The target is a non-canonical purine NTP pyrophosphatase from an uncultured archaeon, and the sequence shown may be one domain of it. Enzymes of this family hydrolyze abnormal purine nucleotides such as ITP and XTP, which keeps them out of DNA and RNA.

Target sequence: MKEEFEMTLYFITGNAHKFSEFDEILSPQVKVYKLEAELDEIQSISPQEVIKHKLIEAMKYHTGEFLVEDTSVLLEAFLWKLPGPLIKWFIKALGKKGIYEMVKKLGLFGAEAKVILGYSNGKEITFFEGTIKGKIVSPRGESSFDWDPIFLPEGQTKTFAEMSKQKKNSLSARGIAVRKFKEFYITKK

The site is a largely nonpolar surface with charged edges. Its center is built from Phe78, Leu79, Leu82, Leu86, Trp89, Phe90, Ala93 and Leu94. Met102, Lys105 and Leu106 lie on one side. On another, the loop from Asp40 to Ser46 runs close to Glu49 and His53, so acidic groups sit beside Ile42 and Ile45.

The binder is a 67-residue miniprotein that meets this surface with its second and third helices and the loop between them.

Starting binder sequence: VADLLDIDFDGLTPEELLELMLEVIEFFYEIIRQPGGSSEEARELVELLLEFFERMRERPSRRRRRQ

Predicted structure:
Amino acid sequence: MKEEFEMTLYFITGNAHKFSEFDEILSPQVKVYKLEAELDEIQSISPQEVIKHKLIEAMKYHTGEFLVEDTSVLLEAFLWKLPGPLIKWFIKALGKKGIYEMVKKLGLFGAEAKVILGYSNGKEITFFEGTIKGKIVSPRGESSFDWDPIFLPEGQTKTFAEMSKQKKNSLSARGIAVRKFKEFYITKK
Amino acid sequence: VADLLDIDFDGLTPEELLELMLEVIEFFYEIIRQPGGSSEEARELVELLLEFFERMRERPSRRRRRQ
Repeated sequence: MKEEFEMTLYFITGNAHKFSEFDEILSPQVKVYKLEAELDEIQSISPQEVIKHKLIEAMKYHTGEFLVEDTSVLLEAFLWKLPGPLIKWFIKALGKKGIYEMVKKLGLFGAEAKVILGYSNGKEITFFEGTIKGKIVSPRGESSFDWDPIFLPEGQTKTFAEMSKQKKNSLSARGIAVRKFKEFYITKK
Repeated sequence: VADLLDIDFDGLTPEELLELMLEVIEFFYEIIRQPGGSSEEARELVELLLEFFERMRERPSRRRRRQ
């Protein structure tokens, strides 16, 4: 029996800027729709746990294929374990300047940005990872992503906030993860 | 500081847990920025903060909401 099921691919996010970056990389070969849903969330230092929980919640209440993204920042000053997926709460509590000042006081400036992308076809979950190393620096530039002004990618002289969107996407952990997913998704047809 | 290890996560709503997390982050920041700490003391504080978040992680099923 030959059956083709065309399922809608949803990116579950309330962040329009994340969706825009995803769509820029995925288009035109992969069409993705933004899904804003009030799903149960967990707080964890494990990106895979956060992603898996959110996908399981989505599968309870929605039909389709799902993408979920976790952006993590791992700091040398925090034993390469924090803030992890909790970066937005560290930003909320301290601001980018507060994070920089804390790292400066601790004297260890290494950083790694990590993006984990979780894909569900309704039955199985597949993960895609992108990483980029860098340093925490005094804030420079402006960005809709609050921590970009303090992240200086390895081999660069500009923070992510000082780069064009195209240059950032070519280097970023998100760009790496989304390109891996795109290749996987296209070839599974 | 020792109080961070005694927290009972089971009785917290998701909103209370978030509030606690923010307070813990702010408290740690205020301690770290104080003058006079040794490198060993700073490392111990970082390890305590990590332990708090590891304990929080071990209770994910208890923070689940149904909608």

In the starting model, the binder's Leu18, Leu22, Ile25 and Tyr29 line the second helix against Trp89, Phe90, Leu94 and their neighbors. Val46, Leu49, Leu50 and Phe53 do the same from the third helix, against Phe78 to Phe90. Further along, Arg57 forms a salt bridge with target Glu49. No laboratory measurements stand behind what follows: the structures and the binding effects are all computational predictions. Each variant is compared with the template, the best design so far.

The first variant, I32M/F53L, ranks far worse, so the template stays as it is. In the template, Ile32 near the end of the second helix touches target Lys105 and Leu106, while Phe53 on the third helix reaches Ile45, Leu82, Leu86 and Phe90. With both mutations, the model no longer places the binder reliably. Leucine is smaller than phenylalanine and has no ring, so it probably fills this pocket less well, though the share of each mutation is unknown.

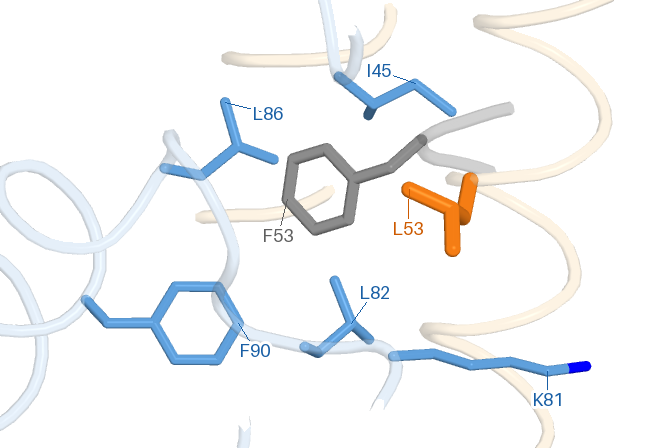
Close-up of F53L, with the old side chain in gray, the new one in orange, and target residues including Ile45, Leu82, Leu86 and Phe90 in blue. Here and below, any dashes link polar atoms that lie close in one sampled model; the discussion ignores those that don't recur across predictions.

The variant P60Q/S61R, near the end of the third helix, ranks better and becomes the new template. Pro60 rests against target Ile42, and Ser61 has no lasting contact. Gln60 instead packs against Gln43, and its side chain hydrogen-bonds to that residue's backbone. Arg61 forms a salt bridge with Glu49. The likely benefit is that polar and positively charged groups now answer a polar, acidic edge, but the two mutations are not separated.

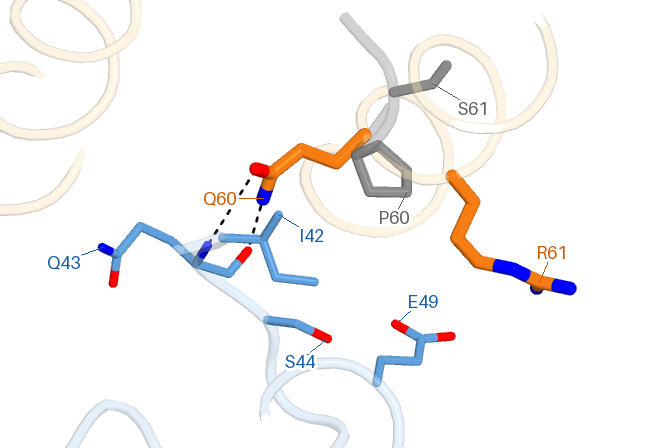
Close-up of P60Q/S61R beside target residues Ile42, Gln43, Ser44 and Glu49.

The variant F53V/Q60E/R64Q is predicted to be strongly deleterious, ranking far worse, and the template is kept. Phe53 sits in its nonpolar pocket, Gln60 bonds to the backbone of target Gln43, and Arg64 lies against Ile42. None of the replacements can be assigned contacts, because the predicted complex is no longer dependable. Valine is much smaller than phenylalanine, which may leave the pocket underfilled. The other two mutations could also contribute.

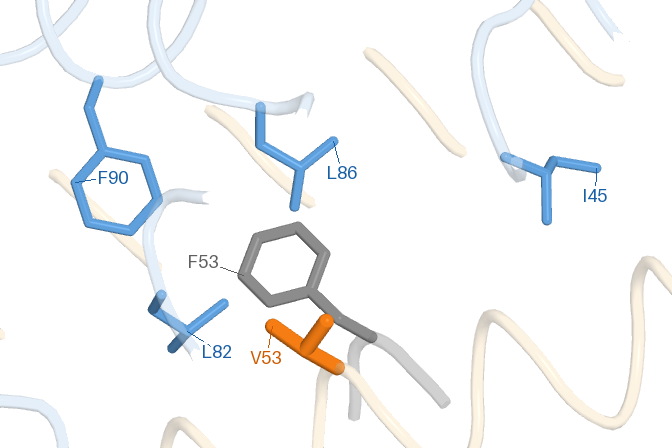
Close-up of F53V with target residues Ile45, Leu82, Leu86 and Phe90.

With V46S/E54H/R57N, three positions along the third helix change, and computed binding goes down by a large margin; the template is retained. Val46 touches target Phe78, Leu79 and Leu106, but Ser46 keeps only Phe78. His54 has just a marginal contact with Ile45, where Glu54 packs firmly. Asn57 gives up the salt bridge to Glu49 for a hydrogen bond to Ser44 and contact with Ile45. A small polar serine is probably a poor match for the nonpolar patch around Leu79, although the losses cannot be ranked.

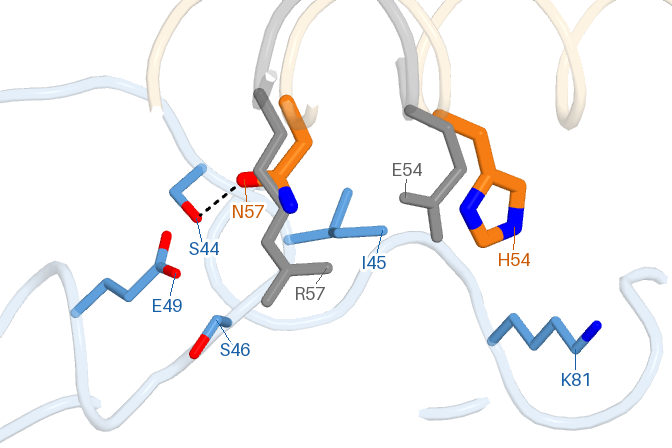
Close-up of E54H/R57N with target residues Ser44, Ile45, Ser46, Glu49 and Lys81.

The variant I32L/F53Y ranks far worse, and the template does not change. Leu32 keeps only a weak touch on target Lys105 and loses Leu106. Tyr53 still meets Ile45 and Leu82 but exchanges Leu86 and Phe90 for Lys81. The binder also shifts: Met21 leaves Trp89 and Leu22 leaves Lys92, while Gly37 takes over the backbone hydrogen bond to Lys105 that Gln34 made. Tyrosine's polar hydroxyl may suit the nonpolar pocket poorly, but I32L changes at the same time.

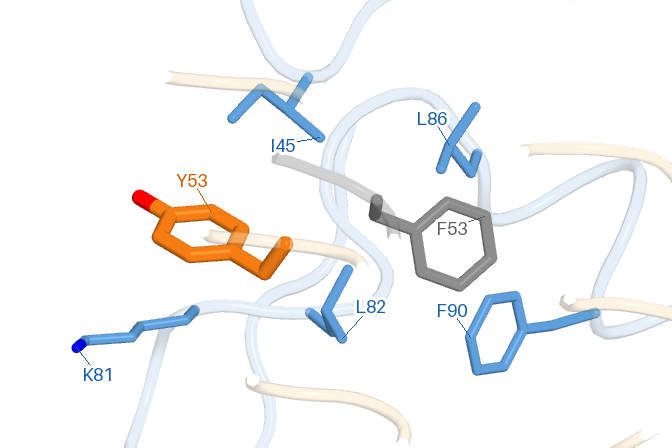
Close-up of F53Y with target residues Ile45, Lys81, Leu82, Leu86 and Phe90.

In Y29L/R33M/L50Y, two mutations fall on the second helix and one on the third. This variant ranks worse, and the template stands. Leu29 drops target Gly98 but gains Phe78 and Phe90. Met33 adds contacts with Met102 and Lys105, and Tyr50 adds Ile45 to Lys81 and Leu82. Glu47 even gains a salt bridge with Lys81. Against this, Ile25 loses Ala93 and Leu94, and Val46 loses Leu106. The contacts do not clearly explain the result; more of them does not mean better predicted binding.

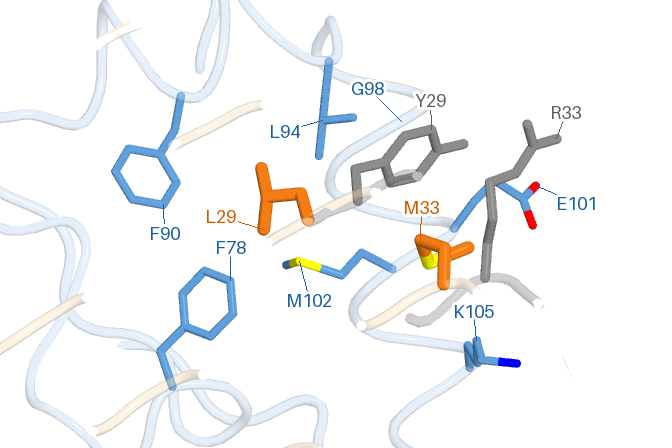
Close-up of Y29L/R33M with target residues including Phe78, Phe90, Leu94, Met102 and Lys105.

The variant Q34H/R64L is predicted to be neutral, ranking about level with the template, which is kept. Gln34, in the loop between the helices, makes a hydrogen bond through its backbone to target Lys105; His34 has only a slight contact there. At the far end of the third helix, Leu64 keeps Arg64's contact with Ile42 and adds His53. A nonpolar side chain is thus tolerated beside Ile42, at least in this pairing.

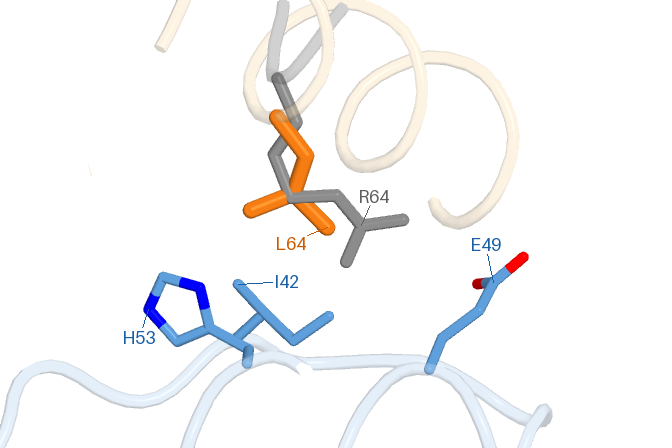
Close-up of R64L with target residues Ile42, Glu49 and His53.

F53Y returns in the variant F53Y/Q60M, which ranks worse and is not carried forward. Tyr53 keeps target Ile45, Leu82 and Leu86 but loses Phe90. Met60 packs on Ile45, giving up both the contact with Gln43 and the hydrogen bond to its backbone. The binder shifts again, and Met21 loses Trp89 while Ile32 loses Leu106. Methionine's side chain cannot replace the hydrogen bond that glutamine makes, a plausible part of the cost alongside the change at 53.

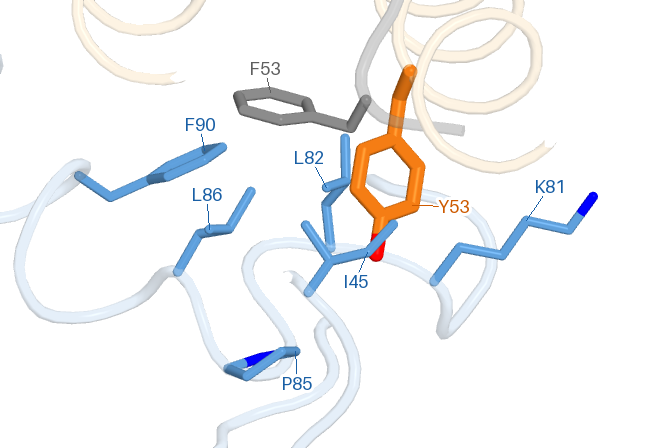
Close-up of F53Y with target residues including Ile45, Leu82, Leu86 and Phe90.

The variant Q34N/P35V/R43N is predicted to destabilize the complex severely, and the template remains in place. Gln34 supplies the backbone hydrogen bond to target Lys105, Pro35 grazes the same residue, and Arg43, early in the third helix, grazes Leu79. After the mutations no dependable arrangement is predicted. Losing proline may make the connecting loop less rigid, but these modest contacts alone do not account for so large a drop.

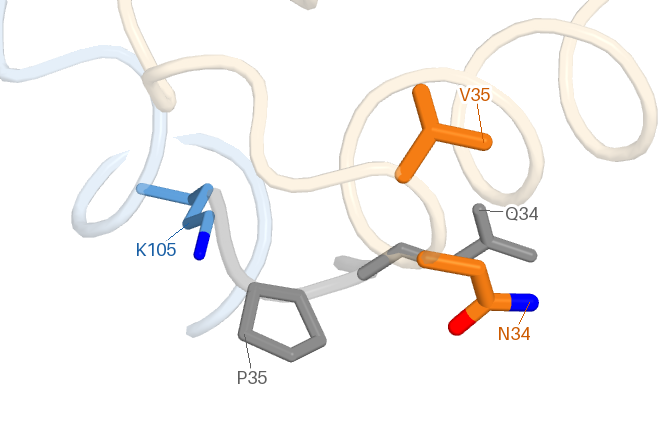
Close-up of Q34N/P35V laid onto the earlier design's pose, with target residue Lys105.

The variant E26I/I32Y/V46W introduces larger or more nonpolar side chains at three contact positions. It ranks far worse, leaving the template unchanged. Glu26 packs on target Ala93, Ile32 on Lys105 and Leu106, and Val46 on Phe78, Leu79 and Leu106. The replacements have no trustworthy placement. Tryptophan is far bulkier than valine and may not fit the space at 46, though the other two mutations could be equally to blame.

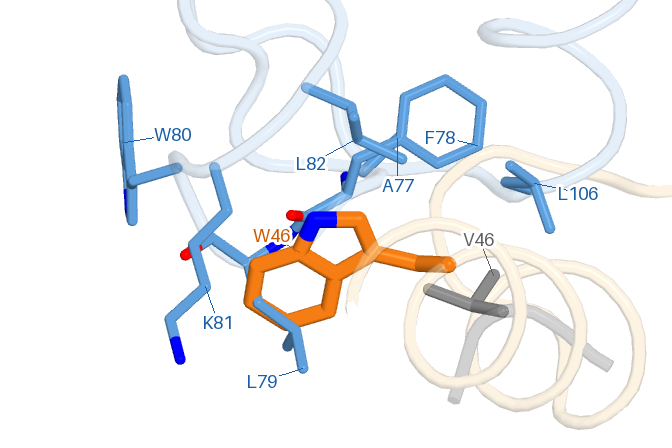
Close-up of V46W laid onto the earlier design's pose, with target residues including Phe78, Leu79 and Leu106.

With Q34D/F53Y, computed binding goes down, and the template is not replaced. Asp34 keeps the backbone hydrogen bond to target Lys105, so that contact is not what is lost. Tyr53 touches Ile45, Lys81 and Leu82 but no longer Leu86 or Phe90. The pose moves, with Met21 leaving Trp89, Leu22 leaving Lys92 and Ile25 leaving Ala93. As before, a polar hydroxyl in a nonpolar pocket is a reasonable suspect, not a proven cause.

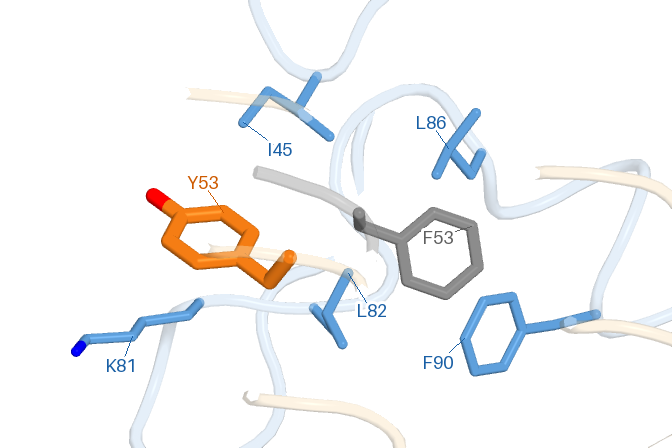
Close-up of F53Y, here made with Q34D, and target residues Ile45, Lys81, Leu82, Leu86 and Phe90.

The variant A42L/L50K changes two positions on the third helix and ranks far worse, so the template holds. Ala42 lies lightly against target Leu106, and Leu50 packs on Lys81 and Leu82. The model finds no reliable placement for the new side chains. Lys50 would bring a positive charge near the target's own Lys81, which probably disfavors it; the larger side chain at 42 may also matter.

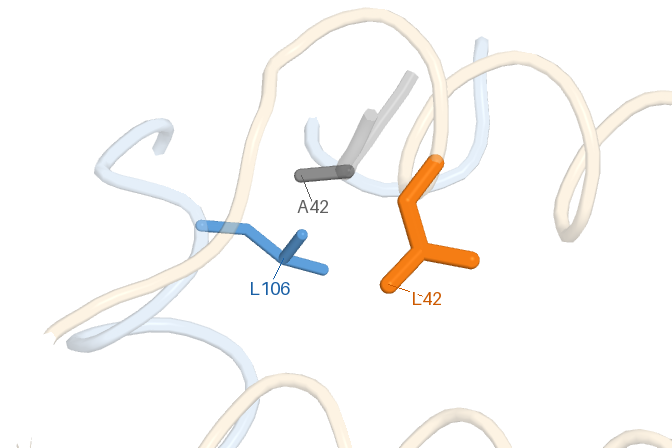
Close-up of A42L laid onto the earlier design's pose, with target residue Leu106.

The variant L22I/L50F leaves predicted binding essentially unchanged, and the template is kept. Ile22 retains target Trp89 and Lys92 and adds Ala93. Phe50 retains Lys81 and Leu82 and adds Ile45. Glu47 gains a salt bridge with Lys81, while Val46 loses Leu106. Both mutations exchange one nonpolar side chain for another, which probably explains why they are tolerated together.

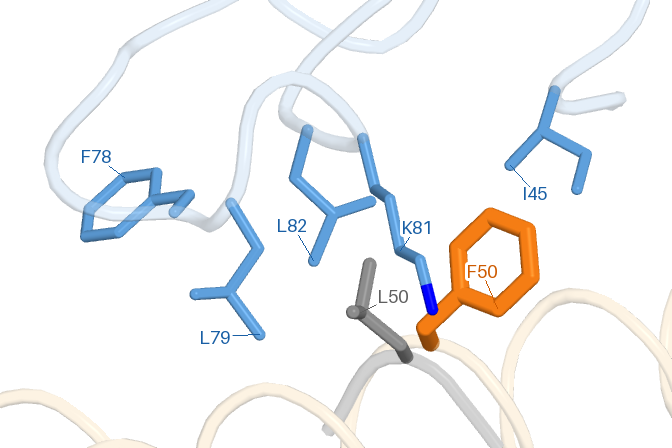
Close-up of L50F with target residues Ile45, Phe78, Leu79, Lys81 and Leu82.

The variant L50M/E54S is predicted to be highly deleterious, and the template stays. Met50 keeps target Lys81 and Leu82 and gains Ile45, so its own contacts look sound. Ser54 is too short to keep Glu54's contact with Ile45 and has no lasting partner. Elsewhere, Glu26 loses Ala93 and Val46 loses Leu106. The loss at 54 may contribute, but it seems small beside the size of the decline.

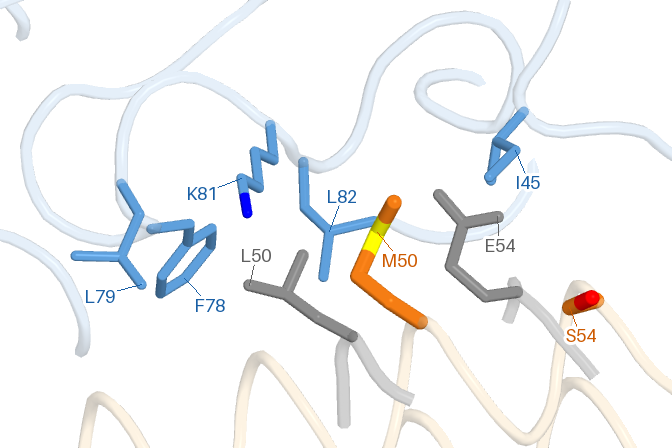
Close-up of L50M/E54S with target residues Ile45, Phe78, Leu79, Lys81 and Leu82.

The variant L49M/R57K/Q60E ranks better and becomes the new template. Met49 keeps target Phe78 and Leu82 and adds Met102. Lys57 gives up the salt bridge with Glu49 for light contacts along the loop from Gln43 to Ser46. Glu60 packs on Ile42 and Gln43. Meanwhile Arg63 gains a salt bridge with Asp40, and Phe53 loses Ile45. Arg61 already pairs with Glu49, which may make the loss at 57 affordable; the gain itself cannot be assigned to one mutation.

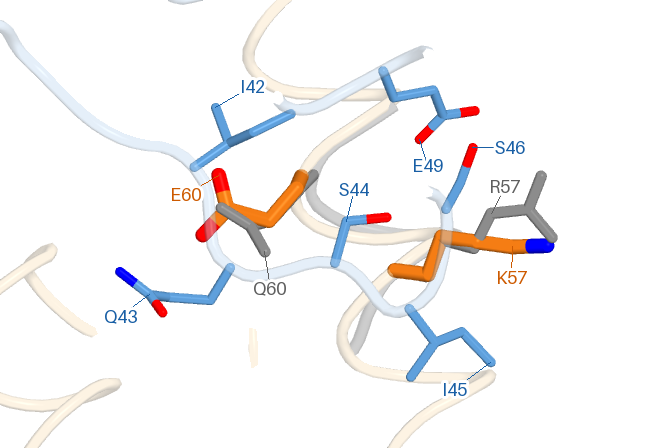
Close-up of R57K/Q60E with target residues Ile42, Gln43, Ser44, Ile45, Ser46 and Glu49.

The variant L18I/F28Y/R63A ranks far worse, and the template is retained. Leu18 packs on target Trp89, Phe28 only brushes Met102, and Arg63 holds the salt bridge with Asp40. The mutant complex has no dependable predicted pose. Alanine has no charge with which to pair with Asp40, a likely cost, but the two changes on the second helix are not excluded.

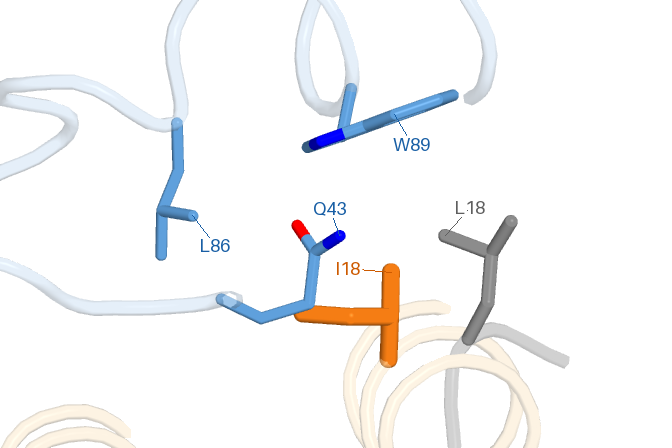
Close-up of L18I laid onto the earlier design's pose, with target residues Gln43, Leu86 and Trp89.

The variant G36Y/R64L is predicted to be beneficial, ranking better, and it replaces the template. Gly36, in the loop, barely reaches target Lys105. Tyr36 packs on that residue, and its side chain hydrogen-bonds to the backbone there. Leu64 keeps the contacts Arg64 already has with Ile42 and His53. Since R64L was also part of a neutral variant, the new tyrosine is the likelier source of the gain, though the template and partner mutation differ.

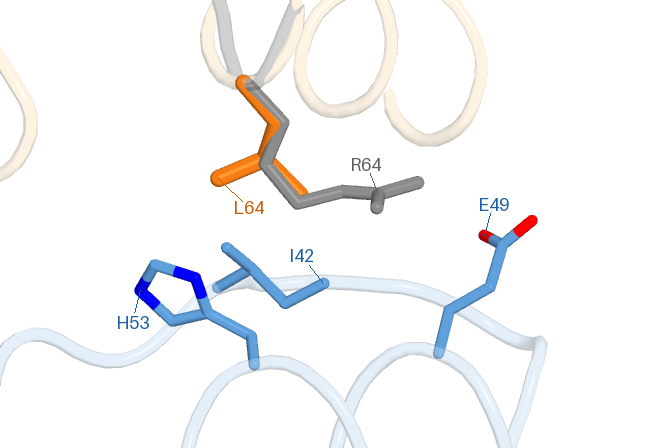
Close-up of R64L, here made with G36Y, and target residues Ile42, Glu49 and His53.

This last variant is the best design overall, and it ranks far better than the starting binder. It carries G36Y, L49M, R57K, P60E, S61R and R64L.

Final binder sequence: VADLLDIDFDGLTPEELLELMLEVIEFFYEIIRQPYGSSEEARELVELMLEFFERMKERERRRLRRQ

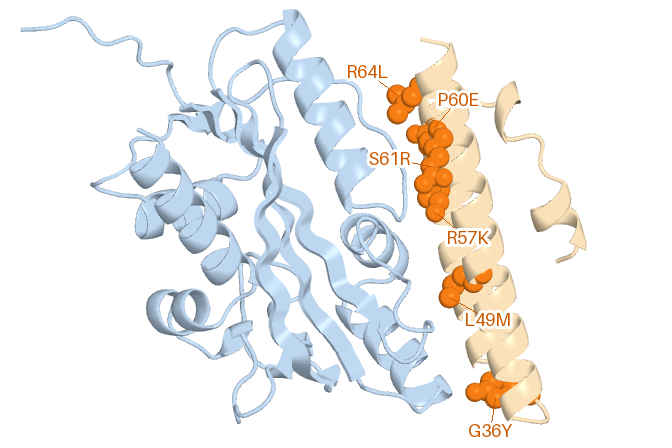
The whole final complex, with the target in pale blue, the binder in pale orange, and side chains that differ from the start as orange spheres.

The predictions favor a binder that covers the nonpolar center of this target and meets its charged and polar edges with matching groups. On the second helix, Leu18, Leu22, Ile25 and Tyr29 cover Trp89 to Met102, and Ile32 reaches Lys105 and Leu106. On the third, position 53 favors phenylalanine: every variant with leucine, valine or tyrosine there ranks worse, though always alongside another mutation. Position 46 seems to want a mid-sized nonpolar side chain such as valine, since the variants with serine and tryptophan both fail. At position 50, leucine is a safe choice and phenylalanine is tolerated in one pairing, while the variants with lysine, methionine and tyrosine all rank lower.

At the acidic edge, Arg61 pairs with Glu49 and Arg63 with Asp40, so positive charge is favored there. Position 60 works with glutamine or glutamate, whose side chains can hydrogen-bond to the backbone of Gln43, although glutamate also appears in a failed combination. Leucine at 64 is accepted against Ile42 and His53. In the loop, a tyrosine at 36 that engages Lys105 looks helpful. The things to avoid are shrinking or adding polarity to Phe53, replacing Glu54 with histidine or serine, and changing several contact residues at once. Because most mutations were tested together, these remain predicted preferences, not proven rules.